An arginine on one of the target's strands lay within reach of both the first helix and a long loop of a 77-residue minibinder. The target was a bacterial TIGR04255 family protein. Every structure and binding change here was computed, and none was measured.

Target sequence: METISKHLVEIRYKPNSRFLDKRGEVADLLSNSIFDQWNISTNKINFSSKKDDNIEAFFSFRNLGLFTNYPNTQDFFLEKAKDFIKSAWNYFPTGNIIRVGVRSTYLFETRDFKNTFDKYRSKFLALSDEDIKEFDGDLIDLGFPLNFSIGEDFFNVNTGPMEKDQSKEMVLNDEEELPTTGVYIDVDYFRKEFSPHTTQKNILEFVDKGIQKADKISKLIAGWTTKK

Starting binder: SRRRRELARLLMNIYAELDTNEEATASSPEAQEIFRAVFDFFGGDPDAFLRFVPLLPRFGPPRGYRILLEAYEQSRR

Here is the predicted structure of the unmutated complex.
Amino acid sequence: METISKHLVEIRYKPNSRFLDKRGEVADLLSNSIFDQWNISTNKINFSSKKDDNIEAFFSFRNLGLFTNYPNTQDFFLEKAKDFIKSAWNYFPTGNIIRVGVRSTYLFETRDFKNTFDKYRSKFLALSDEDIKEFDGDLIDLGFPLNFSIGEDFFNVNTGPMEKDQSKEMVLNDEEELPTTGVYIDVDYFRKEFSPHTTQKNILEFVDKGIQKADKISKLIAGWTTKK
Amino acid sequence: SRRRRELARLLMNIYAELDTNEEATASSPEAQEIFRAVFDFFGGDPDAFLRFVPLLPRFGPPRGYRILLEAYEQSRR
Repeated sequence: METISKHLVEIRYKPNSRFLDKRGEVADLLSNSIFDQWNISTNKINFSSKKDDNIEAFFSFRNLGLFTNYPNTQDFFLEKAKDFIKSAWNYFPTGNIIRVGVRSTYLFETRDFKNTFDKYRSKFLALSDEDIKEFDGDLIDLGFPLNFSIGEDFFNVNTGPMEKDQSKEMVLNDEEELPTTGVYIDVDYFRKEFSPHTTQKNILEFVDKGIQKADKISKLIAGWTTKK
Repeated sequence: SRRRRELARLLMNIYAELDTNEEATASSPEAQEIFRAVFDFFGGDPDAFLRFVPLLPRFGPPRGYRILLEAYEQSRR
């Protein structure tokens, strides 16, 4: 099963007025062979690549982030996110990190929306056919949020069946012969409180953990909903 | 393509500035900027915009969705 995915990381920190004085320097510092284009606005620097339309990054007075889309892989995202965070580390208030989030969205191809819908209903919805009939309408779609915590971390899962037109728009893929239908799995893994003594290693390990959790969850849900 | 890059940037901004920003409202400068960018991405076409926005709740918290719809409603006045 081919994995179509997009991933992003955001680090939110206490607003930093020094950004206004350092924008040019930071743009030069964070530019490299992949991020060879940038645009500076009052409060933000956007980074992009001439060679790869599927990677973007930003650095601002209050947050930074990096985004990749298919065909860039999950491993590519992790590598570039870590590199960007390492390069940026000395230019934002690391003692005042407010939130770090790693969001991953997966699309697994299925052959048939009706079959995918029926598997989702069978796995996740306890309402019987008789129960559904009491609504006096046809159930044509469904999706589920599942919100979790583990220690200081949170992860919110959203999943359901998806029609082809929705799949194409949401995973930013306009290639022909991509899924006519699919299963979407969106995992937002985040932490909202960080010690003032948080290290670069702590953040890199958090990003890695966020990706590993999302990968595991996507495979679990895909296994339950797309296989016989 | 340049369209895929632009949409990726819009989705990143929706997450970073709307979905996860508890202080953001439809009137916030960043929400207005993002609304304009999304609306313009769809050529200023209300029908295309209204087909896209309901997809946002499928991929996370509905906060960005609600903010963008309210900003759209405000723009019509």

Each step altered the parent sequence, meaning the best design so far. The first swap was D19E, in the binder's first helix, where D19 formed a salt bridge with that arginine, target R103. D19E was predicted to make little difference to binding. The longer glutamate found no steady partner, suggesting that the bridge was dispensable. The parent sequence stayed.

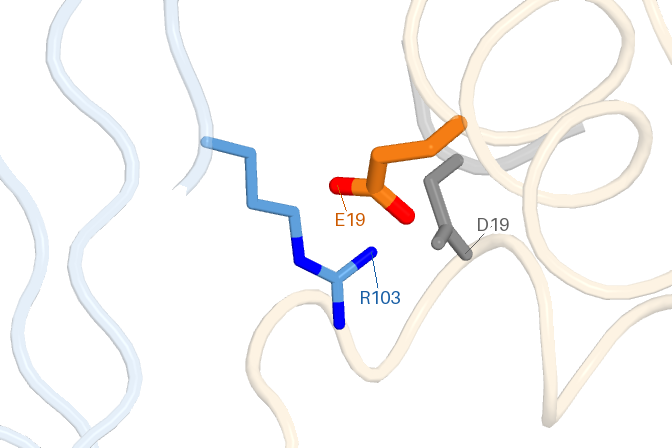
D19E beside target R103, with the old side chain gray, the new one orange and target residues blue. In every panel, a dashed line is a polar contact in that particular model; the text goes by what most predictions agree on, which may be fewer bonds.

R4Y and F59E came next. First-helix R4 hydrogen-bonded to target N54 and paired with E175, while loop residue F59 rested against target T105, M170 and D186. The predicted annotation was strongly affinity-reducing, and both were dropped. The model could not place this binder reliably, so neither swap could be singled out.

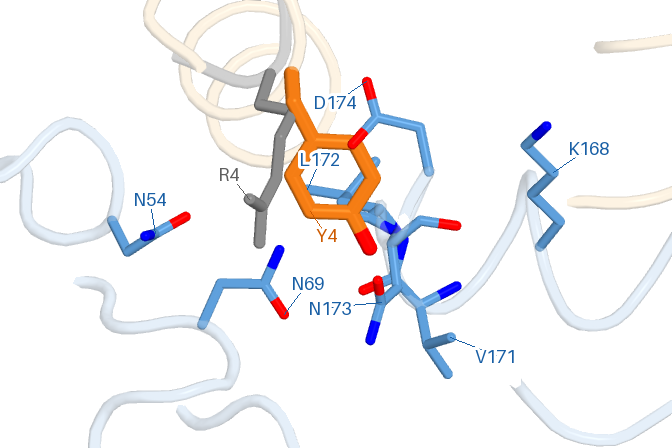
R4Y laid onto the earlier pose, near target N54, L172, N173 and D174.

The next step combined R2E, E23D and P61Y. First-helix R2 grazed target D53, and loop residues E23 and P61 had no lasting contacts. The complex was predicted to be tighter than with the parent sequence, and all three were carried forward. Only Y61 engaged the target, lying against R103 and M170. Its ring may have covered useful surface, though the credit belonged to the set.

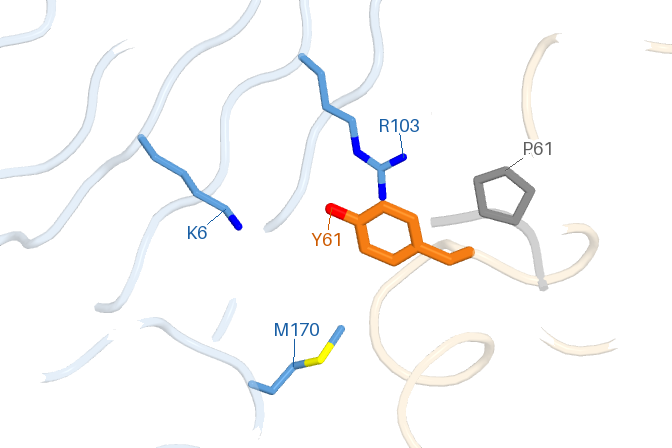
P61Y with target K6, R103 and M170.

L55F replaced a loop leucine that leaned on target E169 and M170. The variant was modelled as neither a stronger nor a weaker binder, and was set aside. F55 kept both contacts and reached target Q166, but the extra bulk apparently added little.

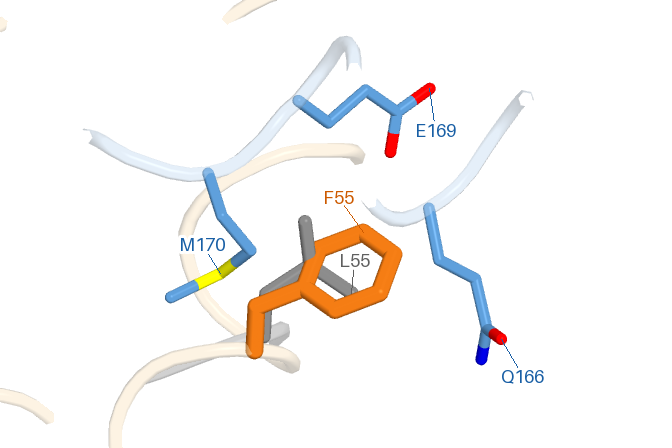
L55F with target Q166, E169 and M170.

G60D added a side chain to a loop glycine whose backbone hydrogen-bonded to target R103. According to the prediction, it made the binder much worse at holding the target, and it was rejected. D60 kept that bond and gained a salt bridge to target K6, but sat close to target D186. Charge repulsion, or the loss of glycine's backbone freedom, may have outweighed the gain.

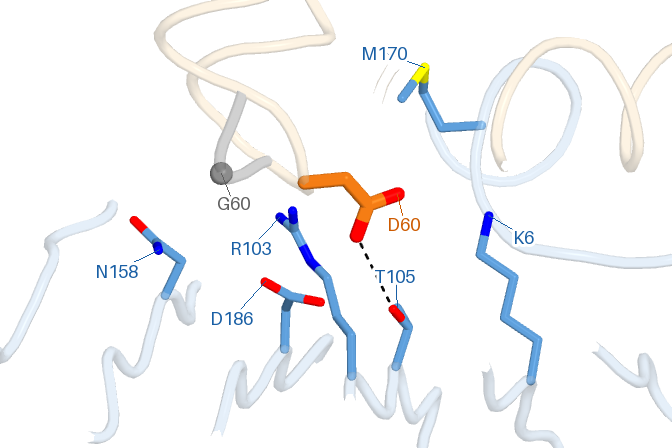
G60D with target K6, R103, T105 and D186.

Y15R changed a first-helix tyrosine that packed against target L8 and R103 and hydrogen-bonded to R99 and D188. According to the structural model, it sharply decreased binding, and Y15 stayed. No dependable pose emerged. A positive charge plausibly fitted poorly between the target's arginines.

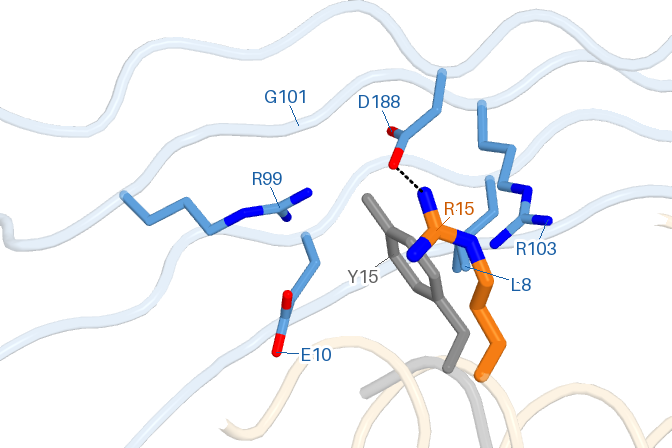
Y15R with target L8, R99, R103 and D188.

L55D returned to the loop leucine beside target E169 and M170. It was predicted to improve binding, and it joined the parent sequence. D55 touched only target M170, while binder L56 now met M170 too and binder L7 met target E169. The loop may have settled differently, but the contacts did not clearly explain the gain.

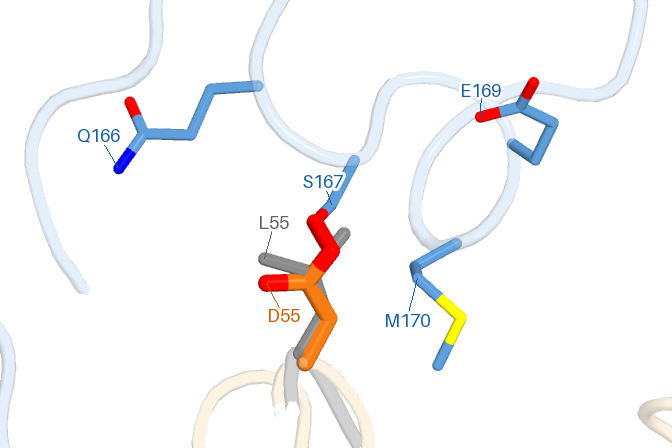
L55D with target Q166, E169 and M170.

R4K and Y15S were tried together. R4 now hydrogen-bonded to target N54 and paired with D174, and Y15 still bonded to target R99 and D188. The computed annotation was roughly affinity-neutral, and the parent sequence stood. The pose shifted, with K4 against target D53 and L172 and S15 only brushing target L8 and R103. New contacts from binder R5, L7 and R9 may have offset the losses.

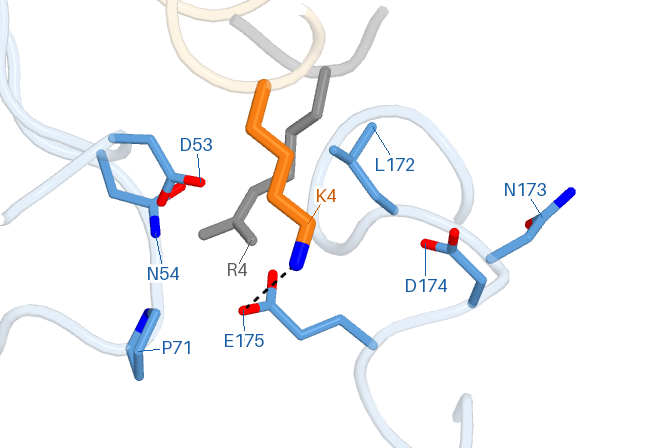
R4K with target D53, N54, L172 and D174.

L7W and L11Q altered first-helix leucines that touched target E169 and M170, respectively. The modelled complex was likely tighter than before, and both swaps were kept. W7 lay on target L172, while Q11 hydrogen-bonded to target K6 and packed against F67. A broad ring suits a hydrophobic patch and an amide suits a lysine, so either could have helped.

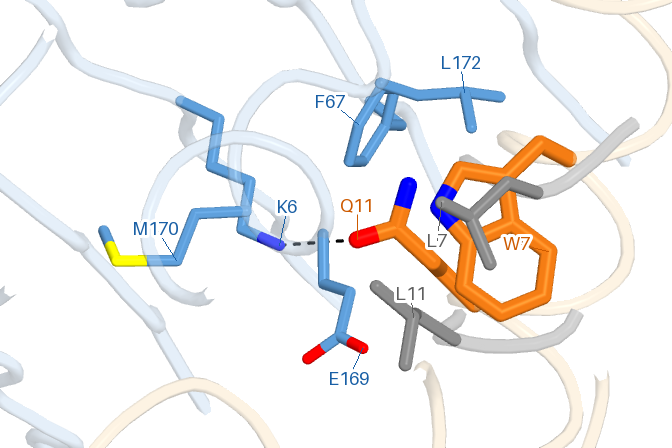
L7W and L11Q with target K6, F67, E169, M170 and L172.

Y61E replaced the loop tyrosine resting on target R103. The variant was predicted to be the weaker binder and was discarded. E61 made no stable contact, and binder G60 lost its backbone bond to target R103. A ring lying against this arginine seemed more useful than an opposite charge nearby.

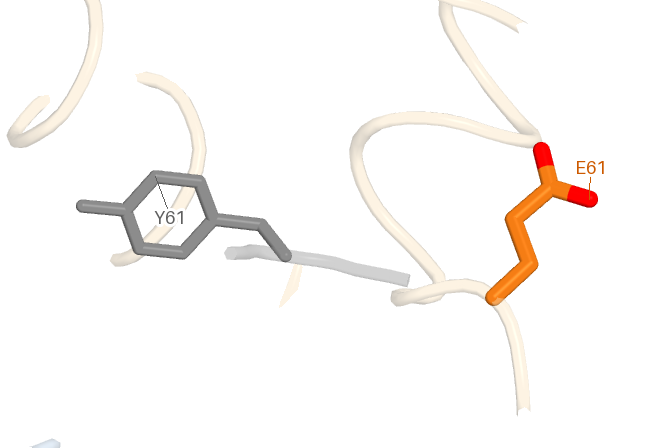
Y61E, with the old binder laid onto the new pose and no target residue near enough to draw.

W7L, E22P and Q74R followed. W7 covered target L172, loop residue E22 paired with target K192, and fourth-helix Q74 had no steady contact. According to the prediction, the trio made the binder worse at holding the target, so none was kept. L7 touched target E169 and L172, while P22 and R74 had no partners. The smaller side chain at 7 or the lost salt bridge could have been responsible.

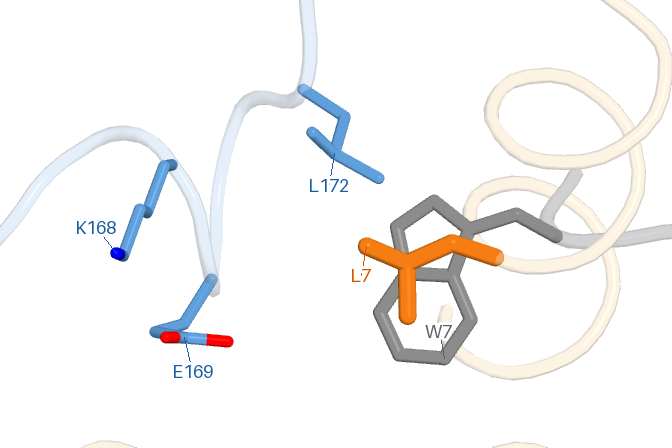
W7L with target K168, E169 and L172.

A16Y, R58L and G60K spanned the first helix and the long loop. A16 sat against target E10, R58 paired with target D141 and packed on Y184, and G60 bonded to target R103. According to the structural model, binding decreased greatly, and the set was rejected. The pose moved as Y16 pressed against target L8, F58 and G65. L58 lost contact, and K60 took over target D141 and Y184. Crowding at formerly small residues may have displaced the binder.

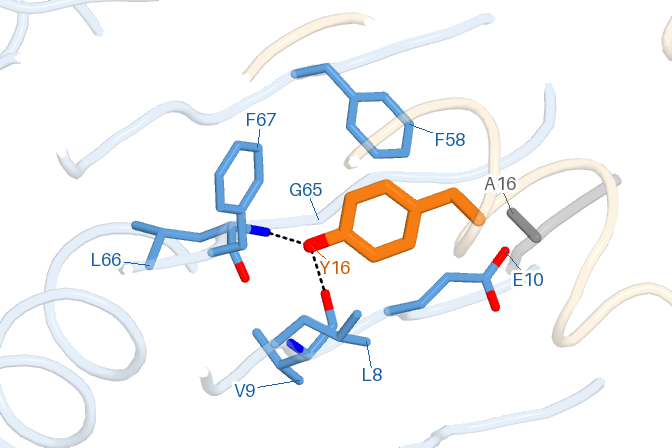
A16Y with target L8, E10, F58 and G65.

The next step paired R5H with Y15T in the first helix. R5 hydrogen-bonded to the backbone of target S49 and K50, and Y15 to target R99 and D188. The pair was predicted to impair binding and was dropped. H5 bonded to target E56 instead, and T15 only packed against target L8 and R103. Since Y15S had been tolerated alongside R4K, the missing tyrosine could not simply be blamed.

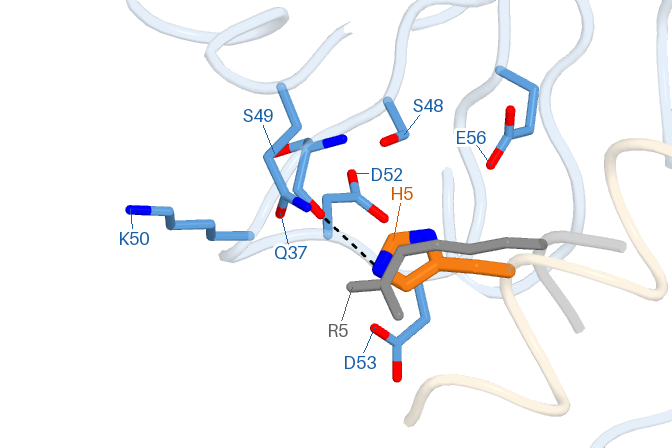
R5H with target S48, S49, K50, D53 and E56.

F39L and D47A changed second- and third-helix residues with no steady hold on the target. The predicted annotation was affinity-reducing, and the parent sequence remained. Neither new residue engaged the target, yet binder G60 lost its bond to target R103. An indirect effect through the binder's fold was possible.

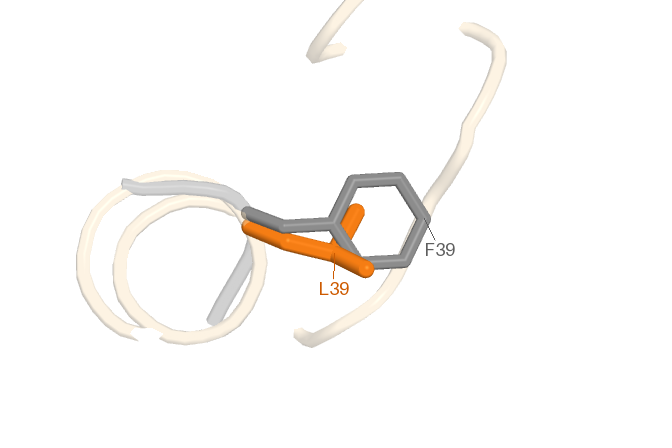
F39L, with no target residue near enough to draw.

A8K, R51I and P57S came together. First-helix A8 nestled against target E56 and F67, third-helix R51 skimmed target E169, and loop residue P57 had no steady contact. The predicted complex was far looser than the parent sequence's, and the swaps were discarded. The pose shifted and K8 paired with target D53, while I51 and S57 made no lasting contacts. Lysine may have been too long for the alanine's space, though it was not tested alone.

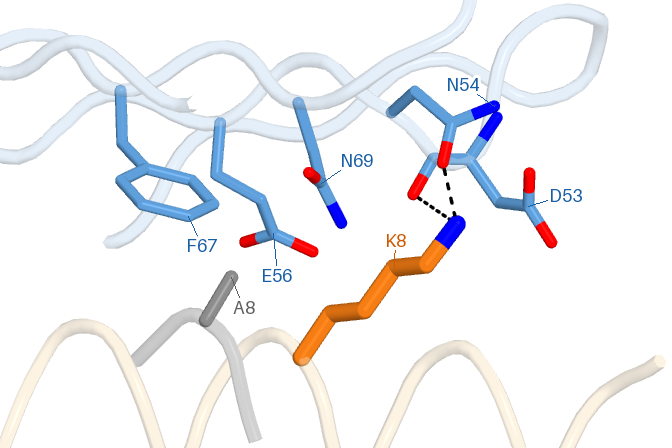
A8K with target D53, N54, E56 and F67.

T20D replaced a first-helix threonine that hydrogen-bonded to target R12 and packed against R99. The variant was computed to be much the weaker binder, so T20 stayed. D20 formed salt bridges with both arginines but came close to target E10. Repulsion and the cost of stripping water from a carboxylate may have exceeded their benefit.

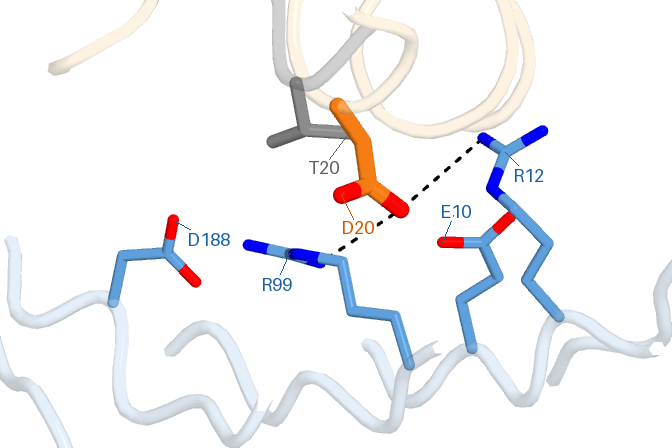
T20D with target E10, R12, R99 and D188.

Q11F, R51Q and Y61H were next. Q11 bonded to target K6, R51 barely reached target E169, and Y61 lay on target R103. According to the prediction, they made the binder worse at holding the target, and were not adopted. F11 traded its hydrogen bond for wider packing on target K6, L8, F67 and R103. Q51 grazed target K168, and H61 bonded to target R103 while binder G60 lost that bond. The lost polar contacts may have mattered.

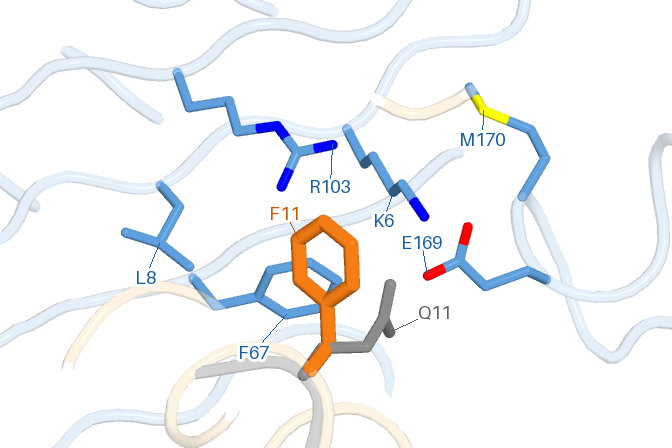
Q11F with target K6, L8, F67 and R103.

R9K changed a first-helix arginine that formed a salt bridge with target E56. According to the structural model, it left binding essentially unaffected, and the parent sequence stood. K9 packed against target N46 and E56 without the bridge, which therefore seemed inessential.

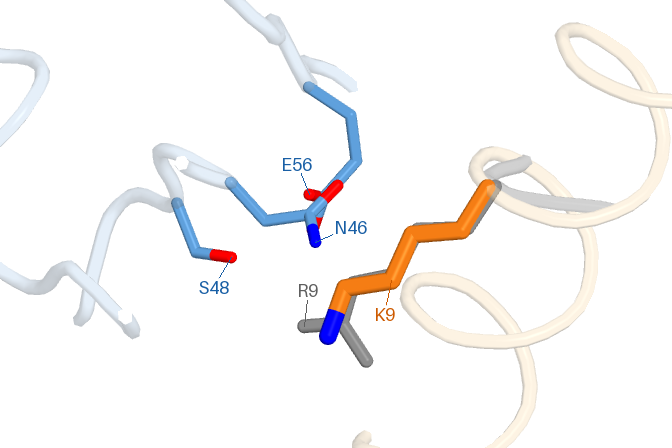
R9K with target N46, S48 and E56.

The best design carried R2E, L7W, L11Q, E23D, L55D and P61Y. It was predicted to bind far better than the starting binder, with a confidently modelled interface.

Final binder: SERRREWARLQMNIYAELDTNEDATASSPEAQEIFRAVFDFFGGDPDAFLRFVPDLPRFGYPRGYRILLEAYEQSRR

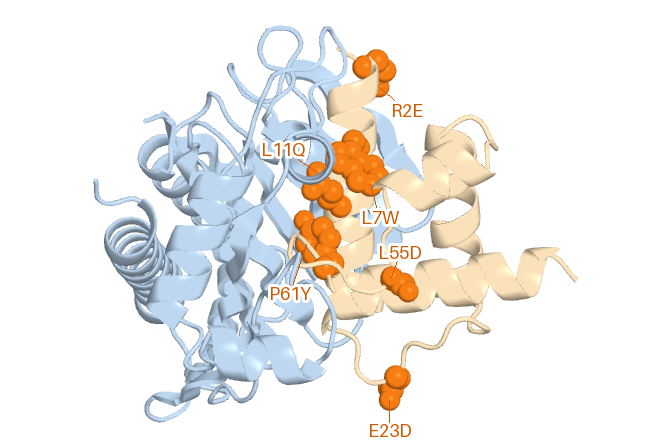
The final complex, with the target pale blue, the binder pale orange and side chains that differ from the start as orange spheres.

The predictions favored a helix laid across the target's strands, with a loop reaching target R103. In the helix, they favored W7 on target L172 together with Q11 at target K6, and neutral T20 at target R12. Binder M12, never varied, packed against target L8, F58 and F67. Tyrosine at 15 suited target R99 and D188, although serine was tolerated in one shifted pose. Small residues at 8 and 16 and arginine at 5 looked preferable, on evidence from combined swaps only.

In the loop, the predictions favored aspartate at 55, glycine at 60 and tyrosine at 61. Binder R58 paired with target D141, and binder F59 covered target M162, M170 and Y184, though neither was tested alone. The swaps to avoid were arginine at 15, glutamate at 61 and aspartate at 20 or 60. On this surface of mixed charges, a new salt bridge did not raise predicted affinity when it also put an acid beside one of the target's own.